# Designing a minibinder for peptidyl-prolyl cis-trans isomerase

Target, peptidyl-prolyl cis-trans isomerase: MQISKNSAVEFHYTLSEAGEQIESSVNDAPLSYIHGSEGMLPGLEKSLEGKAAGDKFSVTLEPSESYGERVDDLIQRIPLKHLQGDVKVWKPGMTAMVQSNQGRHQVTIVKVGRFNADCDLNHPFAGKTLTFDVEVVSVREATSEEVSHGHVHAEGGCGHSH

Starting binder: QRYDLRLRLTERQLRLIARVINIYLMRALRSRRRREYAREVLEFVEGQYDYYYPRREEEVFRRFLSFLRYARDQLRRIIRQ

Here is the predicted structure of the unmutated complex.
Amino acid sequence: MQISKNSAVEFHYTLSEAGEQIESSVNDAPLSYIHGSEGMLPGLEKSLEGKAAGDKFSVTLEPSESYGERVDDLIQRIPLKHLQGDVKVWKPGMTAMVQSNQGRHQVTIVKVGRFNADCDLNHPFAGKTLTFDVEVVSVREATSEEVSHGHVHAEGGCGHSH
Amino acid sequence: QRYDLRLRLTERQLRLIARVINIYLMRALRSRRRREYAREVLEFVEGQYDYYYPRREEEVFRRFLSFLRYARDQLRRIIRQ
Repeated sequence: MQISKNSAVEFHYTLSEAGEQIESSVNDAPLSYIHGSEGMLPGLEKSLEGKAAGDKFSVTLEPSESYGERVDDLIQRIPLKHLQGDVKVWKPGMTAMVQSNQGRHQVTIVKVGRFNADCDLNHPFAGKTLTFDVEVVSVREATSEEVSHGHVHAEGGCGHSH
Repeated sequence: QRYDLRLRLTERQLRLIARVINIYLMRALRSRRRREYAREVLEFVEGQYDYYYPRREEEVFRRFLSFLRYARDQLRRIIRQ
């Protein structure tokens, strides 16, 4: 079965930038999605169209086709006292956590001032040209429920634990 | 204690965030470390949901909030075991 609109797809990937591996699903569960549901990176979804289980390929995506361009207005000045991490002194390039009114954010320190830091809230992969090495694990028709929700549903059974 | 982050996102940025959350959600559903991933993602998702909920009648946020509710409920199920 070839991947087309409303396919439920599972695939393994290894992600690299400029030849350096960043992350991989290979030693964990494959990633899944519903094709045509806007639930996957645009360029990756485009490269998966027409593929079948067992297919392997490599694709290099510009930011606009993956995690997006970096956005300058996602740099925020945050008081040092709000930066959480296992360090005593903040330096550029470090990551910190911020408990915020918009959720717990991971931020990257850009510049450290006396009382504040300029913090980058862009996704770590924003602005990067990324290479995906992909292996298609399975392709099936999505259920009407999965298509309606735009999500692959976990294996059957109750979602409750108790 | 919470910091009042004042981030104004475009519709395009909201759709990108939803795709990224979906990727993390799909990893969390089947990972060997699924409860750990789910806890990390849930704190972000719940914060986003609570932040945008007052604007739920705006069309641009209606779809985003619907997705966040789904993601939140799935992540809570994973954590409950």

All structures and binding outcomes here were computed, not measured.

## Helix 1 and the N-terminal loop

The first variant combined R19Y and R27V in the binder's first helix. R19 had rested against target E38, G39 and P42, while R27 formed a salt bridge with target E23. The predicted call: binding was sharply down. The binder had no reliable placement on the target. Removing positive charge near those glutamates may have hurt, but the edits could not be judged separately.

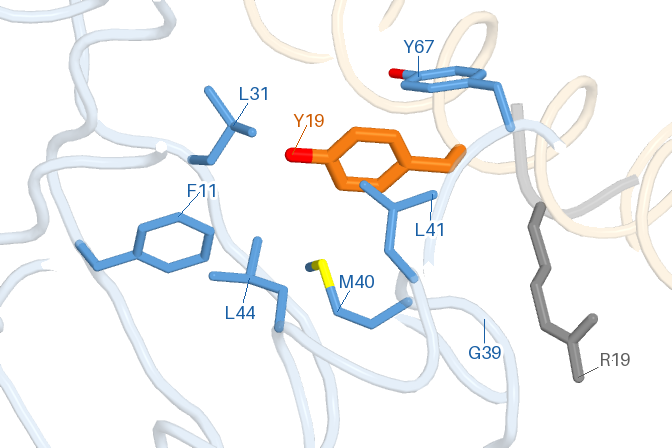
R19Y near target G39, M40 and L41, with the old side chain gray, the new one orange and target residues blue. Dashes in these pictures mark polar contacts in a single prediction; some don't hold up in repeat predictions, and the text doesn't count them.

Next came R2Y and G47Y. R2, in the N-terminal loop, had touched target S100, and G47, in helix 2, only grazed target N101, Q102 and G103. Predicted binding weakened relative to the best design so far, still the starting sequence. Y2 reached target N101 and Y47 met target R104 and H105, but hydrogen bonds from binder L5 to target N101 and binder Q48 to target Q102 disappeared. The added bulk may have displaced the binder from that loop.

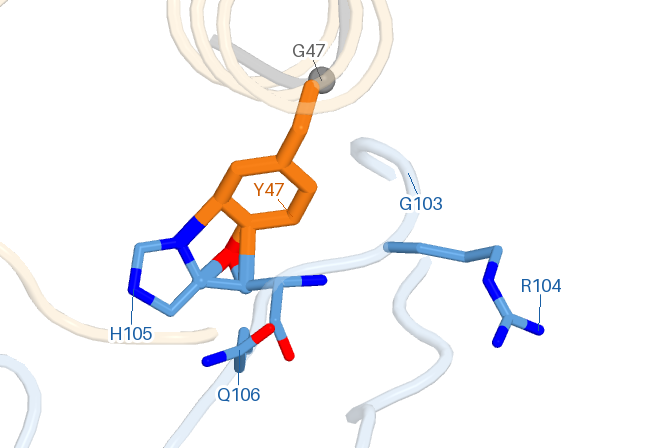
G47Y beside target G103, R104 and H105.

R27Y alone replaced the arginine paired with target E23. Given this edit, the variant was expected to fall far short of the best design so far. No dependable binding pose emerged. Tyrosine probably could not supply the charge and flexible reach of arginine here.

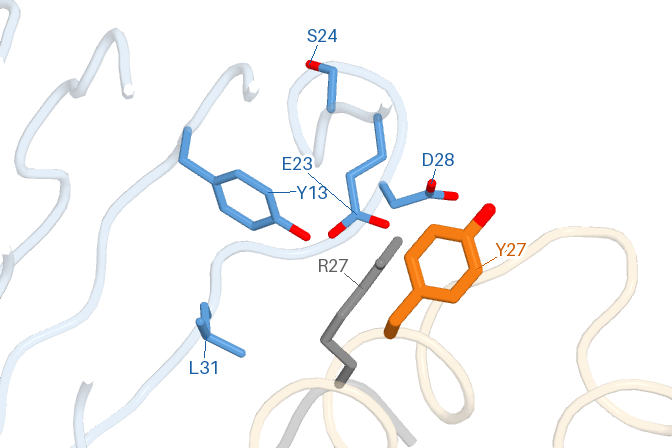
R27Y near target Y13, E23 and S24.

L5S and Y51T came together. L5 had nestled against target S100, H105 and L121, with its backbone hydrogen-bonded to target N101 and Q102. Y51, in helix 2, leaned on target Q102. For this variant, binding probably deteriorated severely, and its position on the target was uncertain. Both edits shrank side chains, so lost packing was a plausible cause.

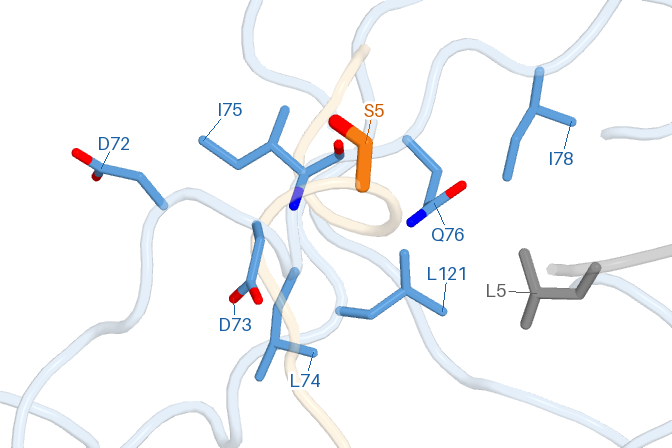
L5S near target L74, I78 and L121.

I23F enlarged a helix 1 residue that sat against target L31, M40 and L41. The computed call: binding was flat. The ring kept those neighbors and added target Y13 and L44. This hydrophobic pocket apparently had room for phenylalanine, but the extra contacts brought no clear benefit, and the edit was not kept.

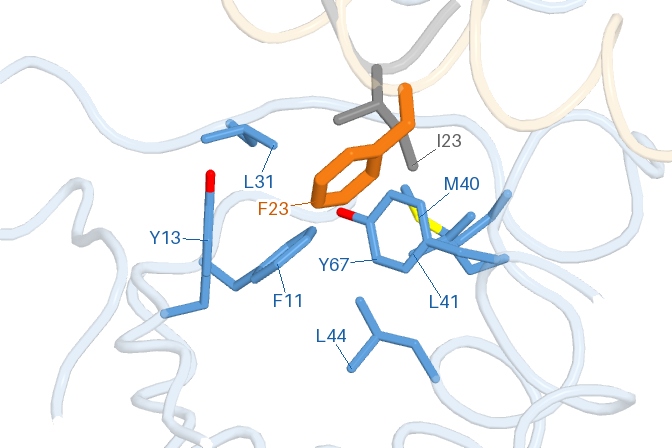
I23F among target Y13, L31, M40, L41 and L44.

L5Q changed only the leucine lying against target S100, H105 and L121. Modelled binding weakened greatly relative to the best design so far, with no convincing pose. Glutamine is roughly leucine's size but polar, suggesting that this site needed a hydrophobic side chain. That would also fit the earlier variant containing L5S.

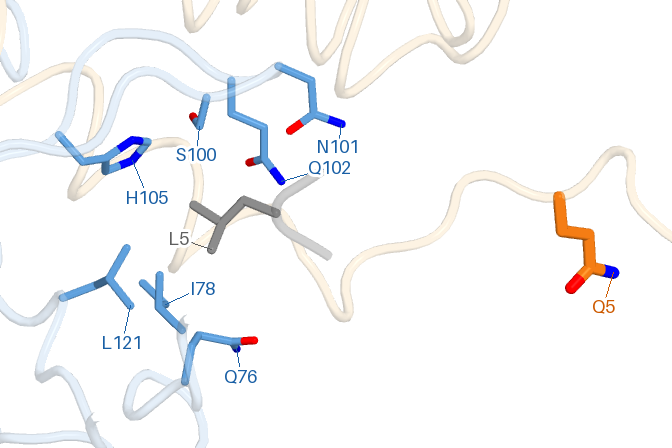
L5Q near target S100, H105 and L121.

The next variant paired L7I with I23F. Loop residue L7 had touched target L74 and Q102, and I23 faced target L31, M40 and L41. Given these edits, the variant was expected to surpass the best design so far, and both were carried forward. F23 again added target Y13 and L44, while I7 kept target L74 and traded Q102 for L121. Since I23F alone had been neutral, L7I made the difference, at least alongside F23. Isoleucine branches closer to the backbone, which may have suited this hydrophobic patch.

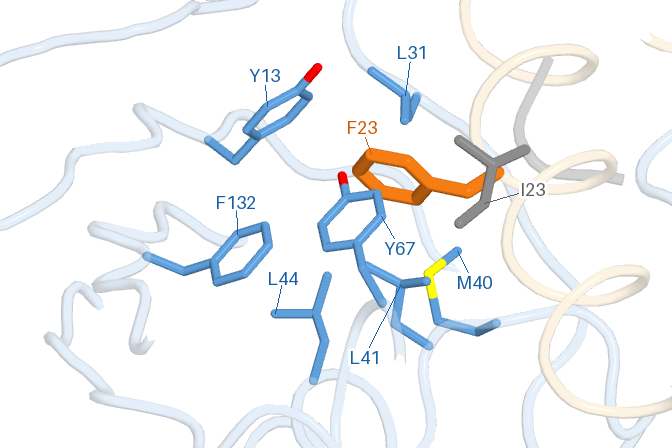
I23F surrounded by target Y13, L31, M40, L41 and F132.

I7Q and V20H followed. I7 had contacted target L74 and L121, and V20, in helix 1, lay against target Y67. For this variant, binding probably deteriorated drastically. It could not be placed with confidence. Both edits put polar groups into hydrophobic contacts, and either could have been responsible.

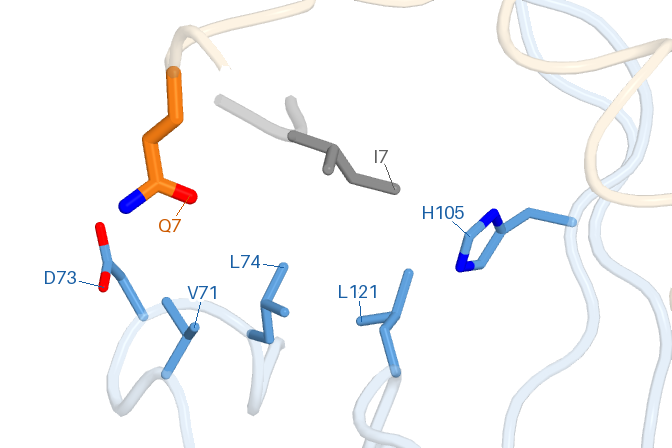
I7Q near target V71, L74 and L121.

## The target's central pocket and its surroundings

L16R changed a helix 1 leucine that now touched target P42. The predicted call: binding was up, so R16 joined the best design so far. It kept target P42, lay along Y67 and G68, and hydrogen-bonded to the target backbone at P63, S64 and S66. Arginine likely suited the site because its long stem could pack while its tip donated hydrogen bonds to carbonyl oxygens. Binder Q13 also gained contact with target V71.

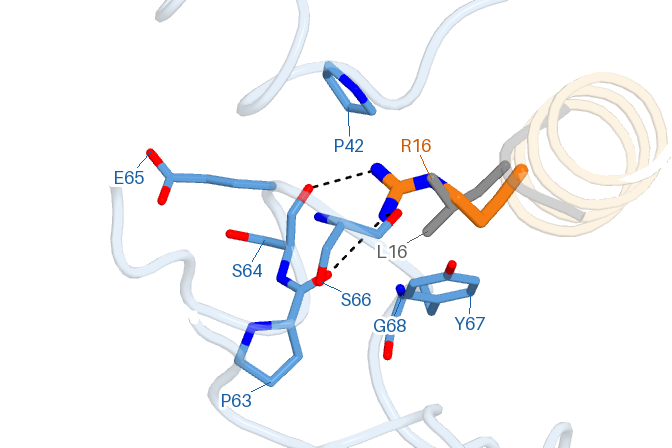
R16 of the L16R variant beside target P42, P63, S64, S66 and Y67.

F23Y added a hydroxyl to the ring seated among target Y13, L31, M40, L41 and L44. Predicted binding weakened dramatically relative to the best design so far, and no trustworthy pose remained. The pocket probably lacked either space or a hydrogen-bond partner for that hydroxyl.

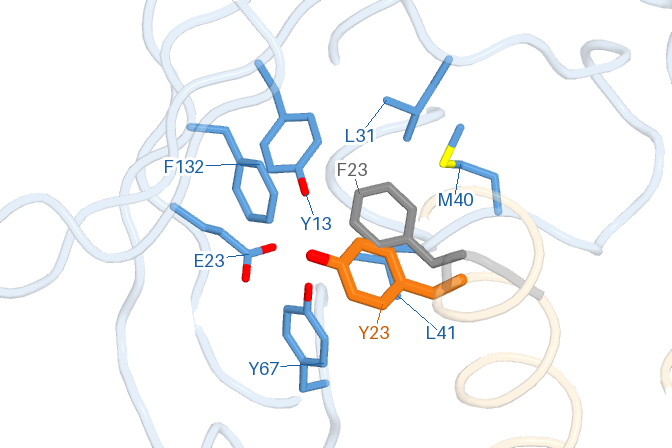
F23Y among target Y13, L31, M40, L41 and F132.

R19H was then combined with F23A. R19 had been hydrogen-bonding to the backbone of target E38 and M40, while F23 filled the neighboring pocket. Given these edits, the variant was expected to fall far below the best design so far. Its placement was unresolved. Alanine would leave the pocket largely empty and histidine lacks arginine's reach, though their separate costs were unknown.

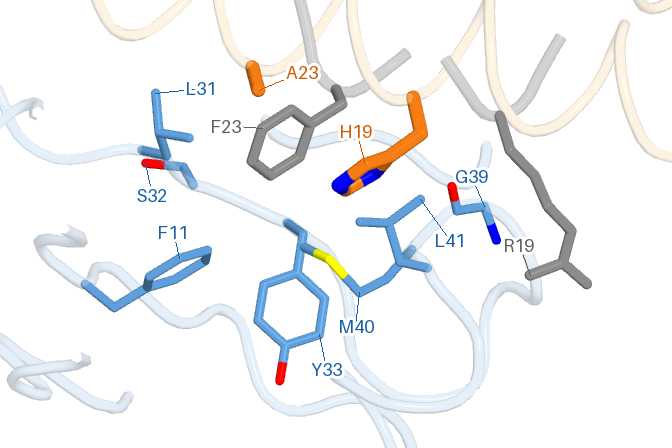
R19H and F23A near target L31, G39, M40 and L41.

## The target's L74 patch and R104 edge

I7L and E43S were tried together. I7 had touched target L74, Q102 and L121, and E43, in helix 2, formed a salt bridge with target R104. For this variant, binding probably deteriorated. L7 lost target L121, S43 only brushed target G103 and R104, and binder F44 lost target H105. The result agreed with the earlier preference for isoleucine, but the missing salt bridge could also explain it.

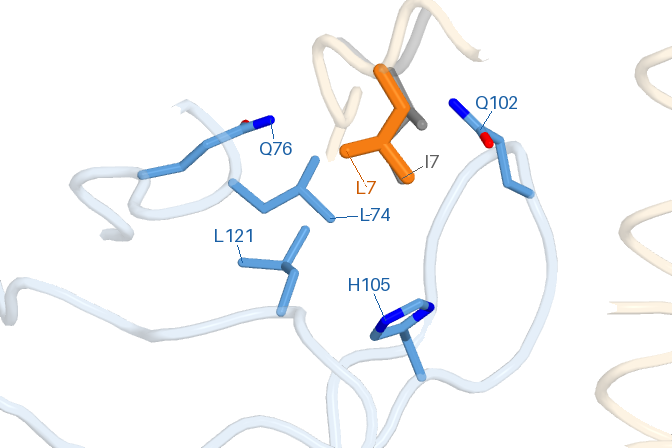
I7L near target L74, Q102 and L121.

Q13M replaced the helix 1 glutamine resting on target V71. The computed call: binding was down. Methionine held no lasting contact with the target, and binder R16 lost its hydrogen bond to target P63. A more hydrophobic residue might have seemed a natural partner for valine, and the contacts did not explain why it failed to settle there.

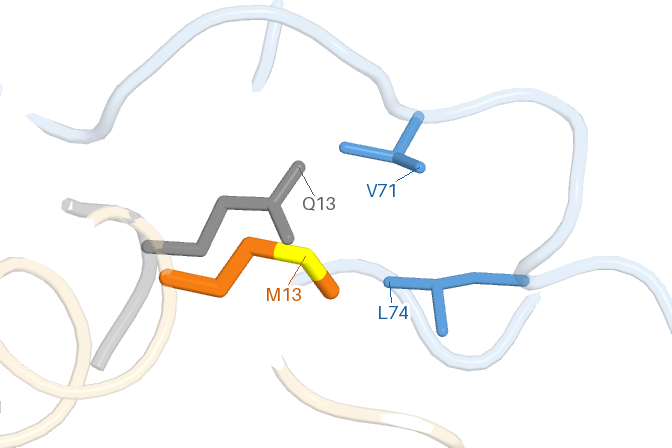
Q13M near target V71 and L74.

## Helices 1 and 3

F23M was paired with Q74R. F23 had occupied the hydrophobic pocket, whereas binder Q74, in helix 3, had no persistent target contact. Modelled binding weakened relative to the best design so far. M23 kept most of the pocket contacts but lost target L44, and R74 merely skimmed target C158. Flexible methionine may have filled the pocket less well than the ring, although Q74R could have contributed.

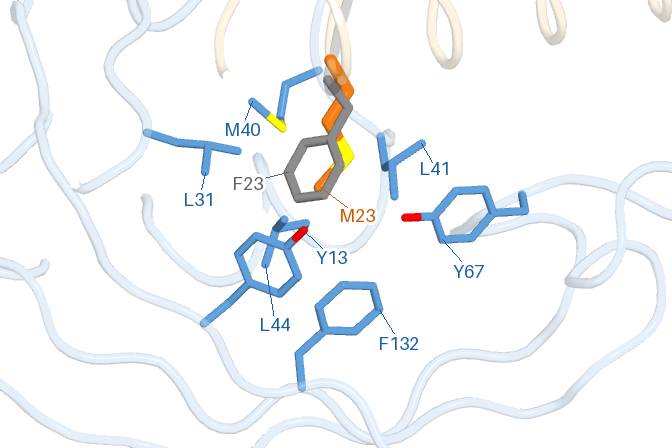
F23M among target Y13, L31, M40, L41 and L44.

R19K exchanged the arginine that touched target E38 and G39 and hydrogen-bonded to the backbone of E38 and M40. Given this edit, the variant was expected to roughly equal the best design so far, and R19 stayed. Lysine retained only the bond to target E38. A long, positively charged side chain seemed sufficient here.

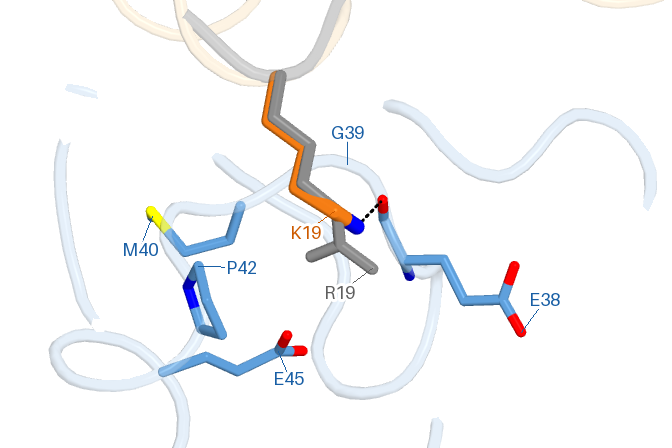
R19K beside target E38, G39 and M40.

A28V in helix 1 came with I79L in helix 3. Neither original residue had made steady contact with the target. For this variant, binding probably improved, and both edits were kept. The new side chains also stayed off the interface, but binder V20 gained target H123, F23 gained target F132, and M26 gained target F11. A subtle shift in helix packing was possible, though neither edit could be credited alone.

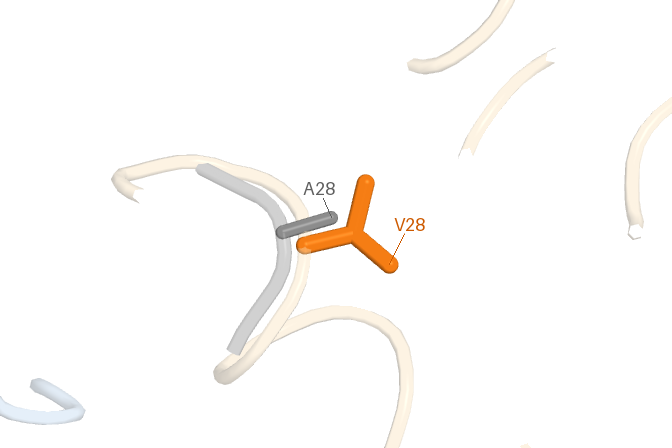
A28V, with no target residue close enough to be drawn.

## What the target wants from a binder

The best design overall carried L7I, L16R, I23F, A28V and I79L, and was predicted to bind far better than the start.

Final binder: QRYDLRIRLTERQLRRIARVINFYLMRVLRSRRRREYAREVLEFVEGQYDYYYPRREEEVFRRFLSFLRYARDQLRRILRQ

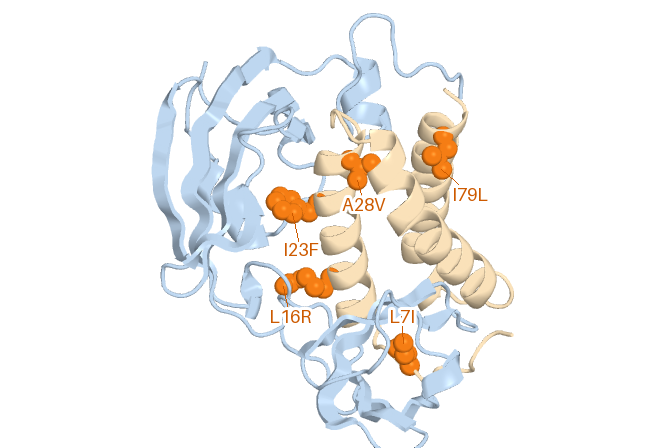
The final complex, with the target pale blue, the binder pale orange and the changed side chains as orange spheres.

The predictions favored hydrophobic anchors at two sites. In the binder's N-terminal loop, L5 and I7 covered the patch around target L74, H105 and L121. In helix 1, F23 occupied the pocket around target L31, M40 and L41, flanked by binder V20 and M26. Isoleucine had done about as well as phenylalanine at position 23 in the starting design.

Around those anchors, the predictions favored long polar side chains: arginine at binder position 16 for the target backbone around P63 to S66, arginine or lysine at 19, and glutamine over methionine at 13. They also supported keeping binder R27, which ended up hydrogen-bonded to target Y13, and, less certainly, the salt bridge from binder E43 to target R104.

The clearest things to avoid were a polar side chain at binder position 5 and tyrosine at 23 or 27. Polar residues at 7 and 20, a small residue at 23, and tyrosine at 2 and 47 also looked unfavorable, but were only tested in combinations.